# A minibinder against a Sulfobacillus thioesterase

The binder covers a patch of a Sulfobacillus thioesterase where an exposed β-strand runs beside a helical surface, with loops at the rim. The strand offers backbone hydrogen bonds, while the neighbouring side chains mix hydrophobic, polar and charged groups.

Target sequence: MSNSPTQWETVVRWAECDAAGIIYHARVFDWFSEARVSWLAEHALSYYHVLRPQGVELLVKSAHAHFRHALAPGDRVRVTIRLQQITPTRATFHYEGFLWREEWILALEGETDHAFVQGGRAQRLDRRHPDIYQAFCESLEITGGMRSSAQQEAQ

Starting minibinder, 83 residues: MELKDLKVNLINLKTKEVLPGKLTIEEKDGEIKISFKSDDGSLDIHIYLPPDVNVEPDIPTLEKGEPFFFRLPGYPLEITKNK

Predicted structure:
Amino acid sequence: MSNSPTQWETVVRWAECDAAGIIYHARVFDWFSEARVSWLAEHALSYYHVLRPQGVELLVKSAHAHFRHALAPGDRVRVTIRLQQITPTRATFHYEGFLWREEWILALEGETDHAFVQGGRAQRLDRRHPDIYQAFCESLEITGGMRSSAQQEAQ
Amino acid sequence: MELKDLKVNLINLKTKEVLPGKLTIEEKDGEIKISFKSDDGSLDIHIYLPPDVNVEPDIPTLEKGEPFFFRLPGYPLEITKNK
């Protein structure tokens, strides 16, 4: 249940975009944002019910997307998200995007790095909102390597 | 294909806020890399595309100052050449 990555799905649409394929692929950041909203809600950090009422915002400082496959209109896409790093001043999320090709194949990976902002100013979340900071810390997932190694050893 | 350090404005179409910065598009190591870095250091965006993406940046359009749409989470954005 809670050990599964948060998932968000869509179908690629390009109808309103201009002719540059670069712009089409940048839409992936909208999908990352939707996945992040879902992740926050699933981890008792709902943007609308927890963060915003307390004036806490996550300001994007950097965003990365690395495509292994081009996207095309009509593609079914599934985005998974996990919290990769949390510090008193930053949260980093990792994303994987999958395309449906008779099975889900990994088509892209991404990262977003966020500063905690309140009242327009960067803040230390652990001092200003220790309950929210603790919820982030409790939601940190140790990815891949340790669980994969343990699963291999148990087999 | 290369467009290096072109001065651009990233425009939030909802708020009309303007974030000046530099746009780079380059092919490296069999990948197409697109980067935007704001001049004030507040935003850094990188997109890496596989080499089979058939993308040609319209450099003459950008050099004339015509808009080039670019979307980020939460921002319907426009890129124009910064004079």
């Amino acid at each position: 249940m809670s050990n599964s990555p948060t998932q968000w799905e869509t179908v690629v649409r390009w109808a309103e975009c201009d002719a540059a394929g670069i712009i089409y692929h940048a839409r992936v950041f909208d999908w990352f944002s939707e996945a992040r909203v879902s992740w926050l809600a699933e981890h008792a950090l709902s943007y609308y019910h927890v963060l915003r009422p307390q004036g806490v915002e996550l300001l994007v400082k950097s965003a990365h997307a690395h495509f292994r496959h081009a996207l095309a209109p009509g593609d079914r896409v599934r985005v998974t998200i996990r919290l990769q790093q949390i510090t008193p001043t930053r949260a980093t999320f990792h994303y994987e995007g999958f395309l449906w090709r008779e099975e889900w194949i990994l088509a892209l990976e991404g990262e977003t790095d966020h500063a905690f902002v309140q009242g327009g100013r960067a803040q230390r979340l652990d001092r200003r909102h220790p309950d929210i900071y603790q919820a982030f810390c409790e939601s940190l997932e140790i990815t891949g390597g340790m669980r994969s190694s343990a699963q291999q050893e148990a087999q | 294909m290369e467009l290096k350090d072109l001065k651009v404005n990233l425009i939030n179409l909802k708020t009309k806020e303007v974030l000046p910065g530099k746009l780079t598009i380059e092919e490296k190591d069999g990948e197409i890399k697109i980067s935007f870095k704001s001049d004030d250091g507040s935003l850094d965006i990188h997109i890496y595309l596989p080499p089979d993406v058939n993308v040609e940046p319209d450099i003459p359009t950008l050099e004339k100052g015509e808009p080039f749409f670019f979307r980020l989470p939460g921002y319907p954005l426009e890129i124009t050449k910064n004079k």

At the start, the binder's fourth strand pairs with the target's strand, its D44, H46 and Y48 bonding backbone to backbone with target K61, A63, A65 and F67. Between them, binder I45, I47 and L49 lie against a surface formed by target H25, A26, F29 and F67.

All structures and binding outcomes here come from computational prediction, with nothing measured in the lab. Each trial makes one change to the incumbent, the best design so far.

## Trial 1: Position 58

D to L at position 58 seems to help binding in the prediction. The aspartate, in the binder's helix, has no steady target contact, whereas leucine rests against target I22, plausibly covering exposed hydrophobic surface. The pose also shifts: binder L43 reaches target K61, and binder P50 replaces V53 against target A70. The gain may therefore extend beyond the leucine itself. L58 is carried forward.

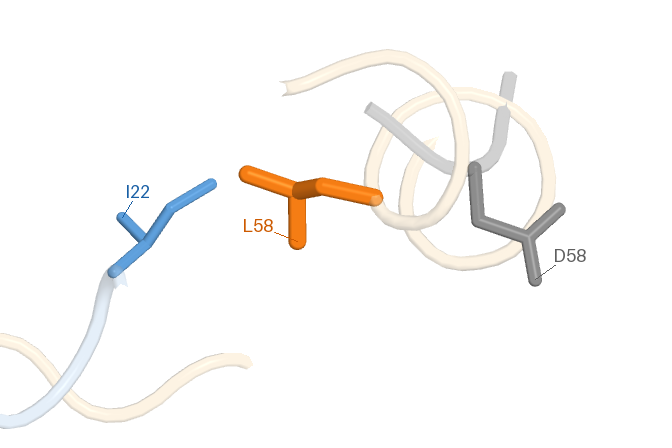
D to L at position 58 beside target I22, with the old side chain gray, the new one orange and the target blue. Dashes in these pictures mark polar contacts in a single prediction; the text counts only contacts that most of the models share.

## Trial 2: Position 51

P to Y at position 51 weakens predicted binding. This loop proline only grazes target R68, and tyrosine finds no steady partner, so the contacts do not explain the loss. Proline's restricted backbone may help shape the loop after the pairing strand. P51 stays.

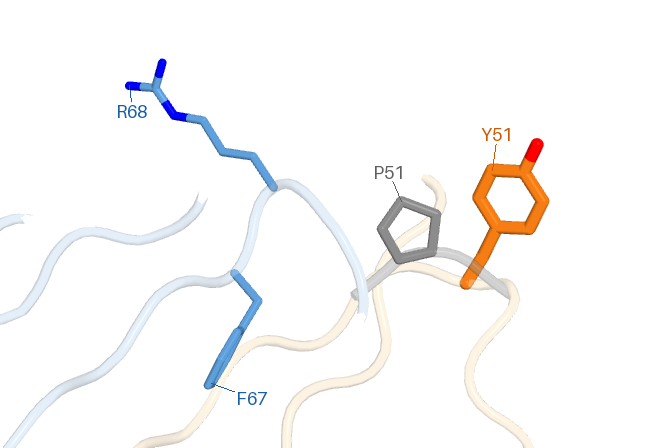
P to Y at position 51, with target F67 and R68.

## Trial 3: Position 73

With the incumbent as the baseline, P to D at position 73 greatly raises predicted affinity. The loop proline leans on target S33 and R36. Aspartate instead forms a salt bridge with R36, hydrogen-bonds to target H114 and touches target V60. Next door, binder L72 also gains contact with V60, although binder F70 leaves target A26. Giving the arginine a complementary charge is the likeliest source of the improvement, and D73 is carried forward.

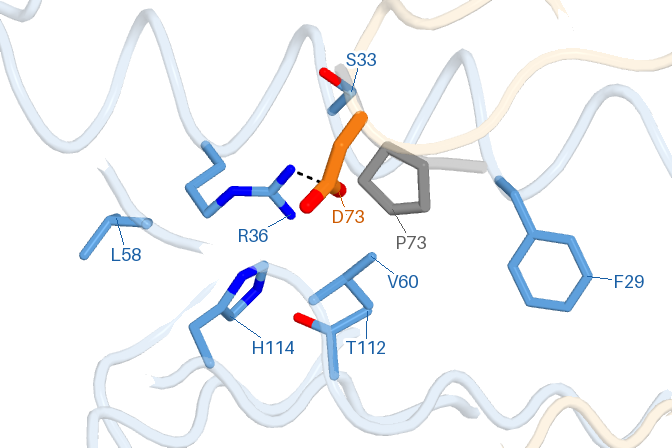
P to D at position 73, with target F29, S33, R36, L58, V60, T112 and H114.

## Trial 4: Position 68

With F to Y at position 68, the design is predicted to bind about as tightly as the incumbent. Phenylalanine, in the binder's fifth strand, contacts target I22 and I23, while tyrosine keeps only I23. The added hydroxyl appears tolerated but brings no benefit, so F68 stays.

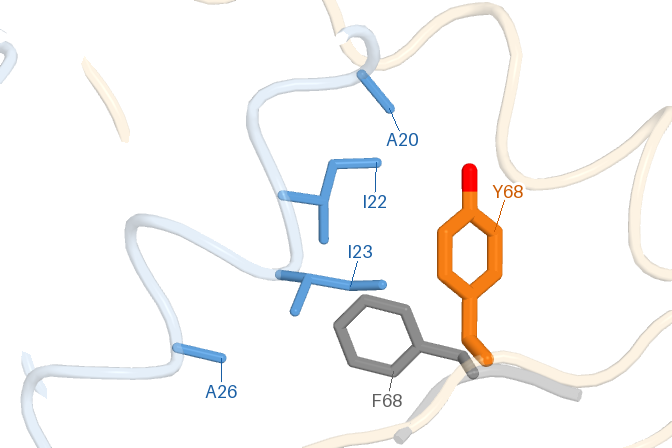
F to Y at position 68, with target A20, I22, I23 and A26.

## Trial 5: Position 69

F to M at position 69 seems not to matter for predicted binding. This fifth-strand ring merely brushes target I23, and methionine makes no steady contact. There is apparently little interface here to lose, and the incumbent stands.

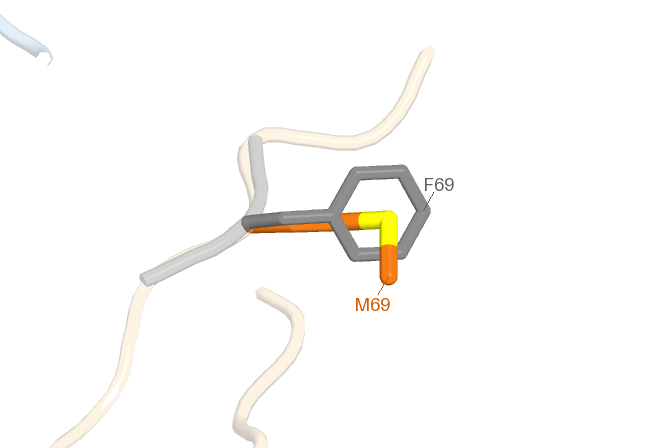
F to M at position 69, with no target residue close enough to be drawn.

## Trial 6: Position 43

L to Q at position 43 weakens modelled binding. Leucine sits at the start of the pairing strand, against target V60 and K61. Glutamine trades that packing for a hydrogen bond to the V60 backbone, and binder S42 loses its backbone hydrogen bond to target K61. The new polar contact probably cannot repay those losses. L43 stays.

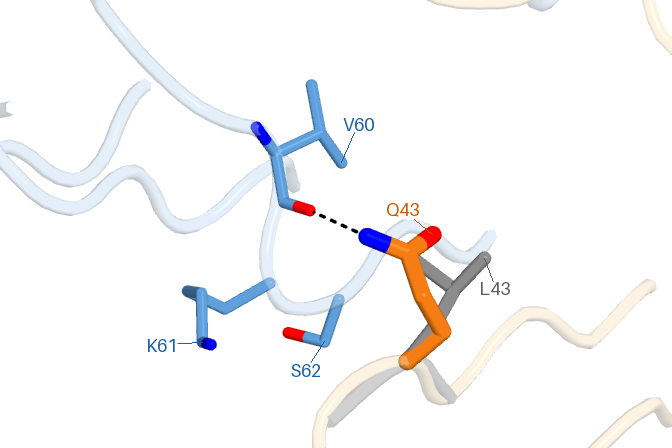
L to Q at position 43, with target V60, K61 and S62.

## Trial 7: Position 74

G to Y at position 74 keeps predicted affinity near the incumbent's. The loop glycine scarcely reaches target S33, whereas tyrosine lies across target S33, E34 and V37 and hydrogen-bonds to E34. Binder D73 also gains a backbone hydrogen bond to S33. The contacts do not explain why this earns nothing, though the cost of burying polar groups may offset the gain. G74 stays.

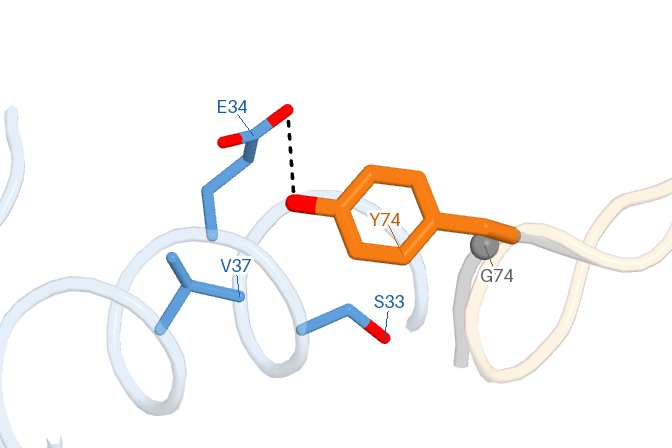
G to Y at position 74, with target S33, E34 and V37.

## Trial 8: Position 73

With D to H at position 73, the design is predicted to bind more loosely. Histidine still touches target V60 and makes hydrogen bonds to target R36 and the backbone of target L58. However, the salt bridge and the bond to target H114 are gone. A largely neutral ring seems a poorer partner for arginine than a carboxylate, so D73 stays.

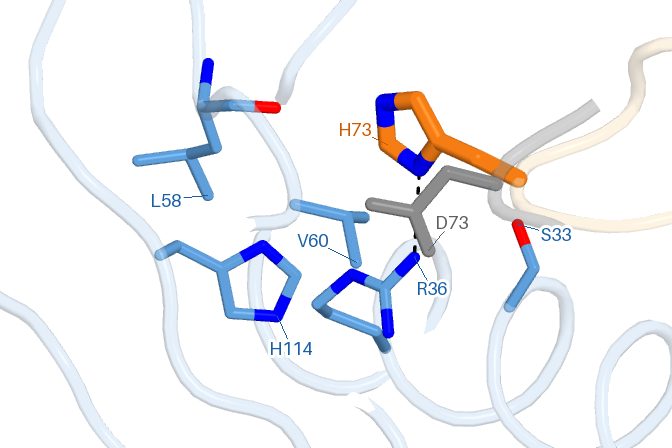
D to H at position 73, with target S33, R36, L58, V60 and H114.

## Trial 9: Position 72

L to H at position 72 seems to hurt binding badly in the prediction. This fifth-strand leucine spans target F29 and V60, while histidine keeps only F29. Nearby, binder R71 loses its packing against target D30 and sits close to the like-charged target R27. Binder D73 and G74 gain hydrogen bonds, but these apparently cannot compensate for a polar ring on a hydrophobic patch. L72 stays.

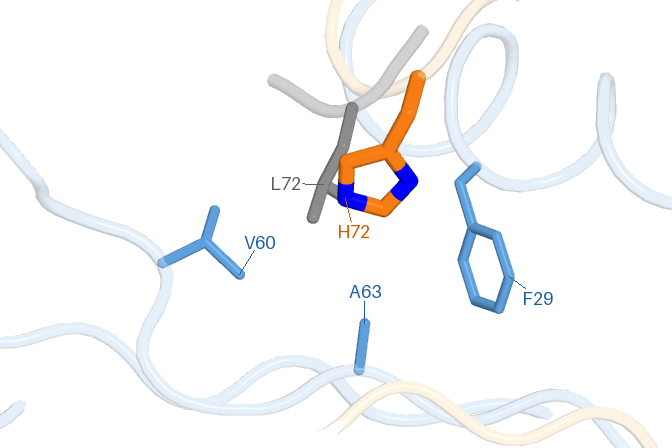
L to H at position 72, with target F29, V60 and A63.

## Trial 10: Position 53

V to S at position 53 has essentially no effect on computed binding. The loop valine touches target H25 and A70, and the smaller serine holds neither. Elsewhere, binder L49 leaves target F67, but binder I47 gains target A26 and F29, and binder H46 bonds to target H64. These adjustments may cancel out. V53 stays.

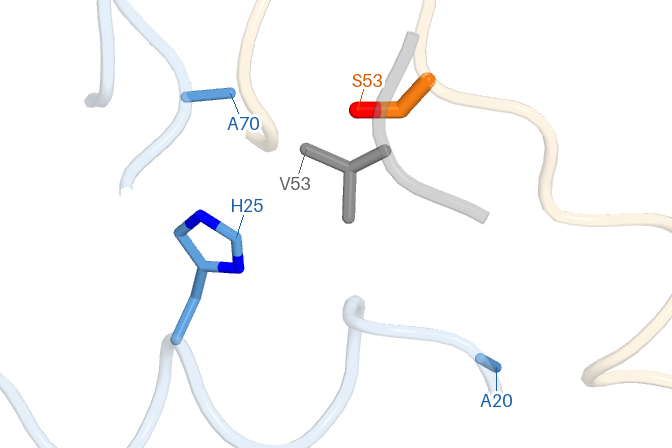
V to S at position 53, with target A20, H25 and A70.

## Trial 11: Position 42

Against the incumbent, S to N at position 42 leaves predicted affinity about level. Asparagine preserves this loop residue's backbone hydrogen bond to target K61 and adds another hydrogen bond to the same lysine. Competition from water may make that addition worth little. S42 stays.

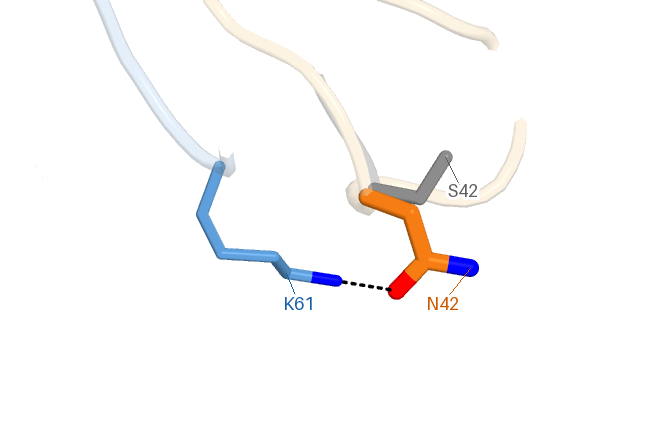
S to N at position 42, with target K61.

## Trial 12: Position 42

With S to D at position 42, the design is expected to bind much like the incumbent. A salt bridge to target K61 replaces the backbone hydrogen bond. Charge pairing brings no evident gain here, unlike at target R36, perhaps because it only exchanges one polar link for another. The change is not kept.

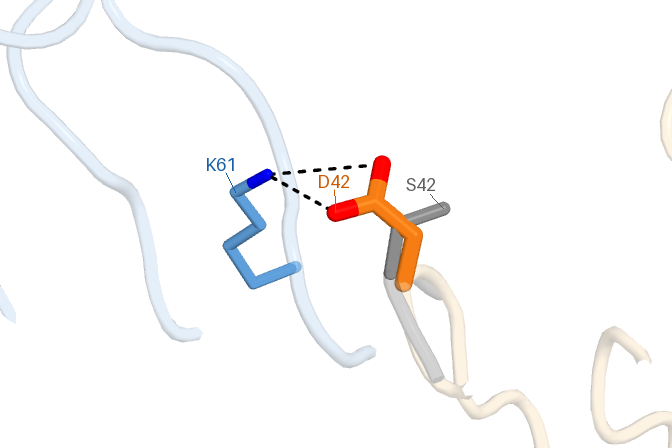
S to D at position 42, with target K61.

## Trial 13: Position 43

L to W at position 43 seems to hurt modelled binding severely. Where leucine fits against target V60 and K61, tryptophan makes only glancing contact, and binder S42 again loses its backbone bond to K61. Hydrophobicity alone appears insufficient, since the broad indole probably cannot settle where leucine does. L43 stays.

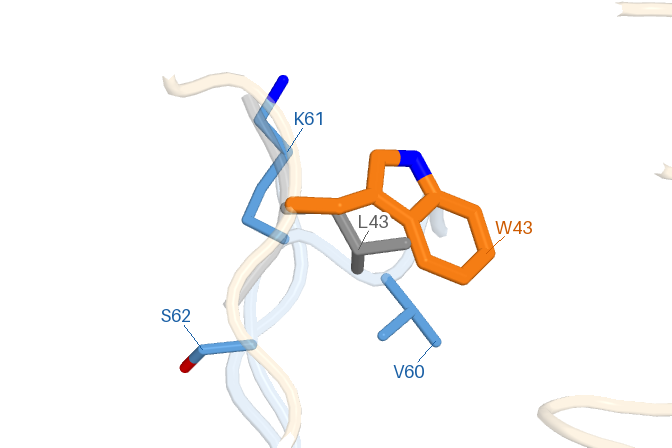
L to W at position 43, with target V60, K61 and S62.

## Trial 14: Position 69

F to I at position 69 has no appreciable effect on predicted binding. The faint contact with target I23 disappears, while binder F68 picks up target A26. Together with the methionine result, this suggests that position 69 contributes little directly. F69 stays.

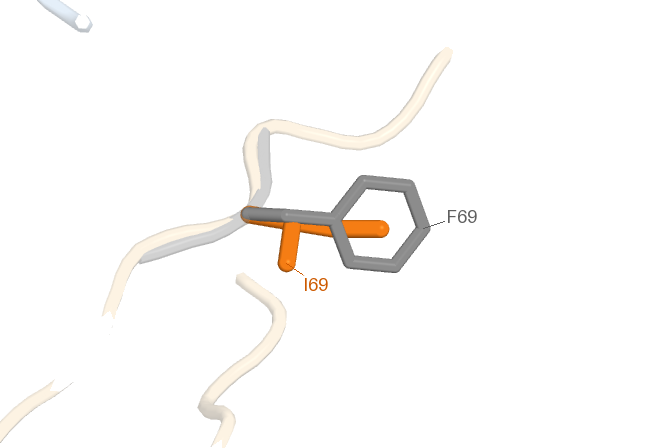
F to I at position 69, with no target residue near enough to be drawn.

## Trial 15: Position 49

Relative to the incumbent, L to Q at position 49 lowers computed affinity. At the end of the pairing strand, leucine nestles against the rings of target H25 and F67, which glutamine hardly reaches. Binder D44 and I47 gain contacts, while binder L43 loses target K61. The rings likely suit a nonpolar partner better than an amide, and L49 stays.

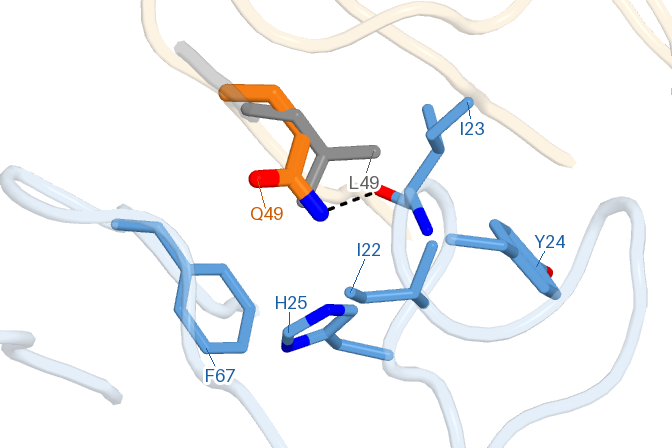
L to Q at position 49, with target I22, I23, Y24, H25 and F67.

## Trial 16: Position 43

With L to Y at position 43, the binder is predicted to hold the target more loosely. Tyrosine only skims target V60 and K61, and the backbone bond from binder S42 to K61 is lost. Glutamine, tryptophan and tyrosine all give up both the packing and that bond, suggesting that leucine's shape and nonpolar character support them together. L43 stays.

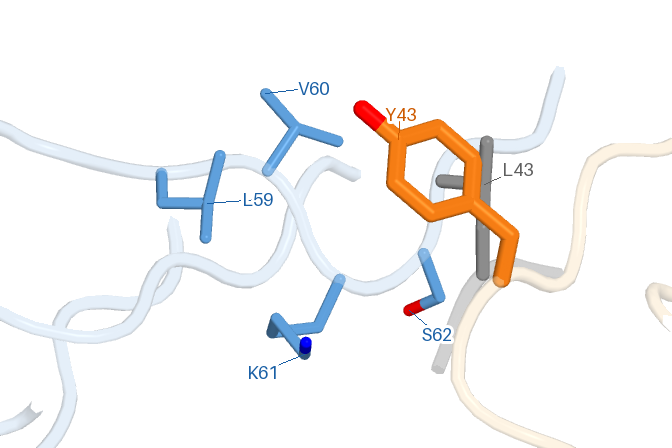
L to Y at position 43, with target L59, V60, K61 and S62.

## Trial 17: Position 61

T to M at position 61 seems to help predicted binding. Threonine, in the binder's helix, has no steady target contact. The longer methionine just reaches target A19, and binder F68 gains contact with target A26. So light a touch hardly explains the result, although methionine may help neighbouring side chains settle. M61 is carried forward.

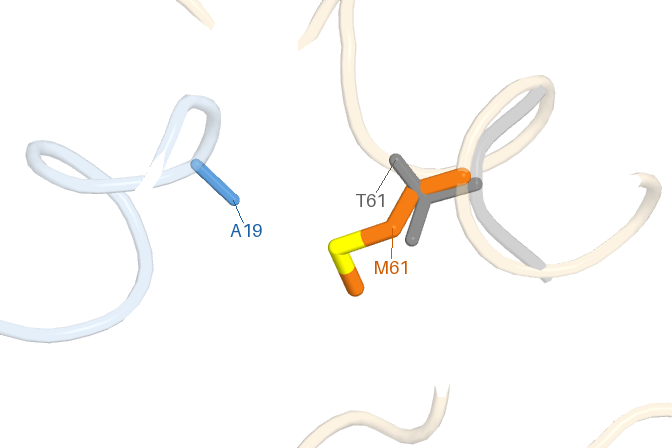
T to M at position 61, with target A19.

## Trial 18: Position 73

D to Y at position 73 greatly weakens predicted binding. Tyrosine keeps contact with target V60 but forfeits the salt bridge to target R36. Farther away, binder V53 loses target G21 and A70, and binder P57 loses target D18. As with histidine, the missing charge probably matters, and the larger ring may also disturb how the binder sits. D73 stays.

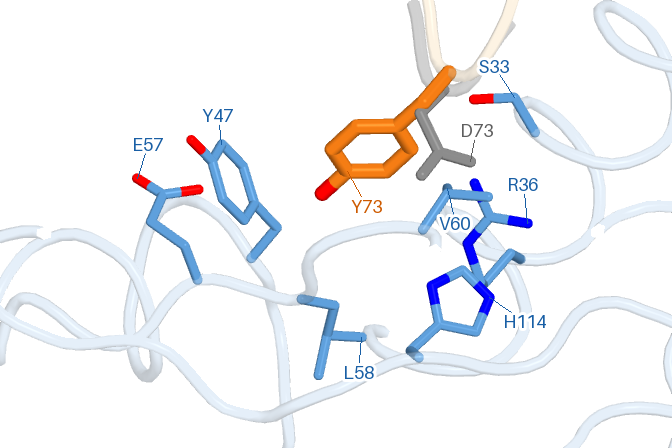
D to Y at position 73, with target S33, R36, Y47, E57, L58, V60 and H114.

## What this target wants from a binder

The best design combines D to L at position 58, P to D at position 73 and T to M at position 61. Its predicted binding is far better than the start's, and its interface is modelled with confidence.

Final sequence: MELKDLKVNLINLKTKEVLPGKLTIEEKDGEIKISFKSDDGSLDIHIYLPPDVNVEPLIPMLEKGEPFFFRLDGYPLEITKNK

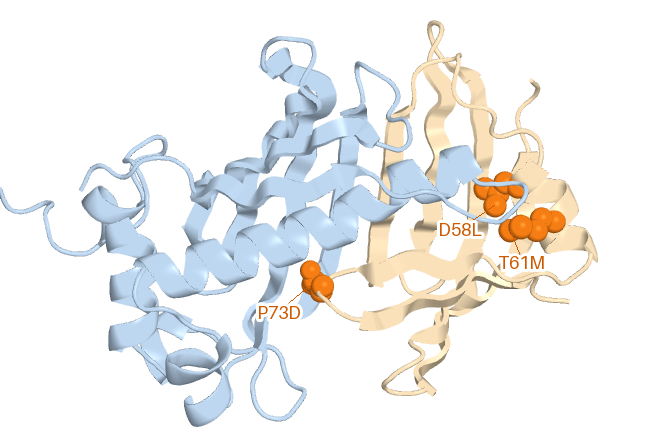
The whole final complex, with the target pale blue, the binder pale orange and the side chains that differ from the start as orange spheres.

The predictions favor a paired strand flanked by well-fitted hydrophobic side chains. Binder positions 44, 46 and 48 supply the backbone pairing, though no trial varies them. Leucine is the best residue tried at 43 against target V60 and K61, at 49 against target H25 and F67, at 58 against target I22, and at 72 across target F29 and V60. Position 73 favors aspartate facing target R36, and position 61 favors methionine for less clear reasons.

The predictions argue against polar replacements at binder positions 43, 49 and 72, bulky aromatics at 43, tyrosine in place of proline at 51, and giving up the negative charge at 73. Positions 42, 53, 68, 69 and 74 tolerate the changes tried, but none improves predicted binding, even where it adds contacts.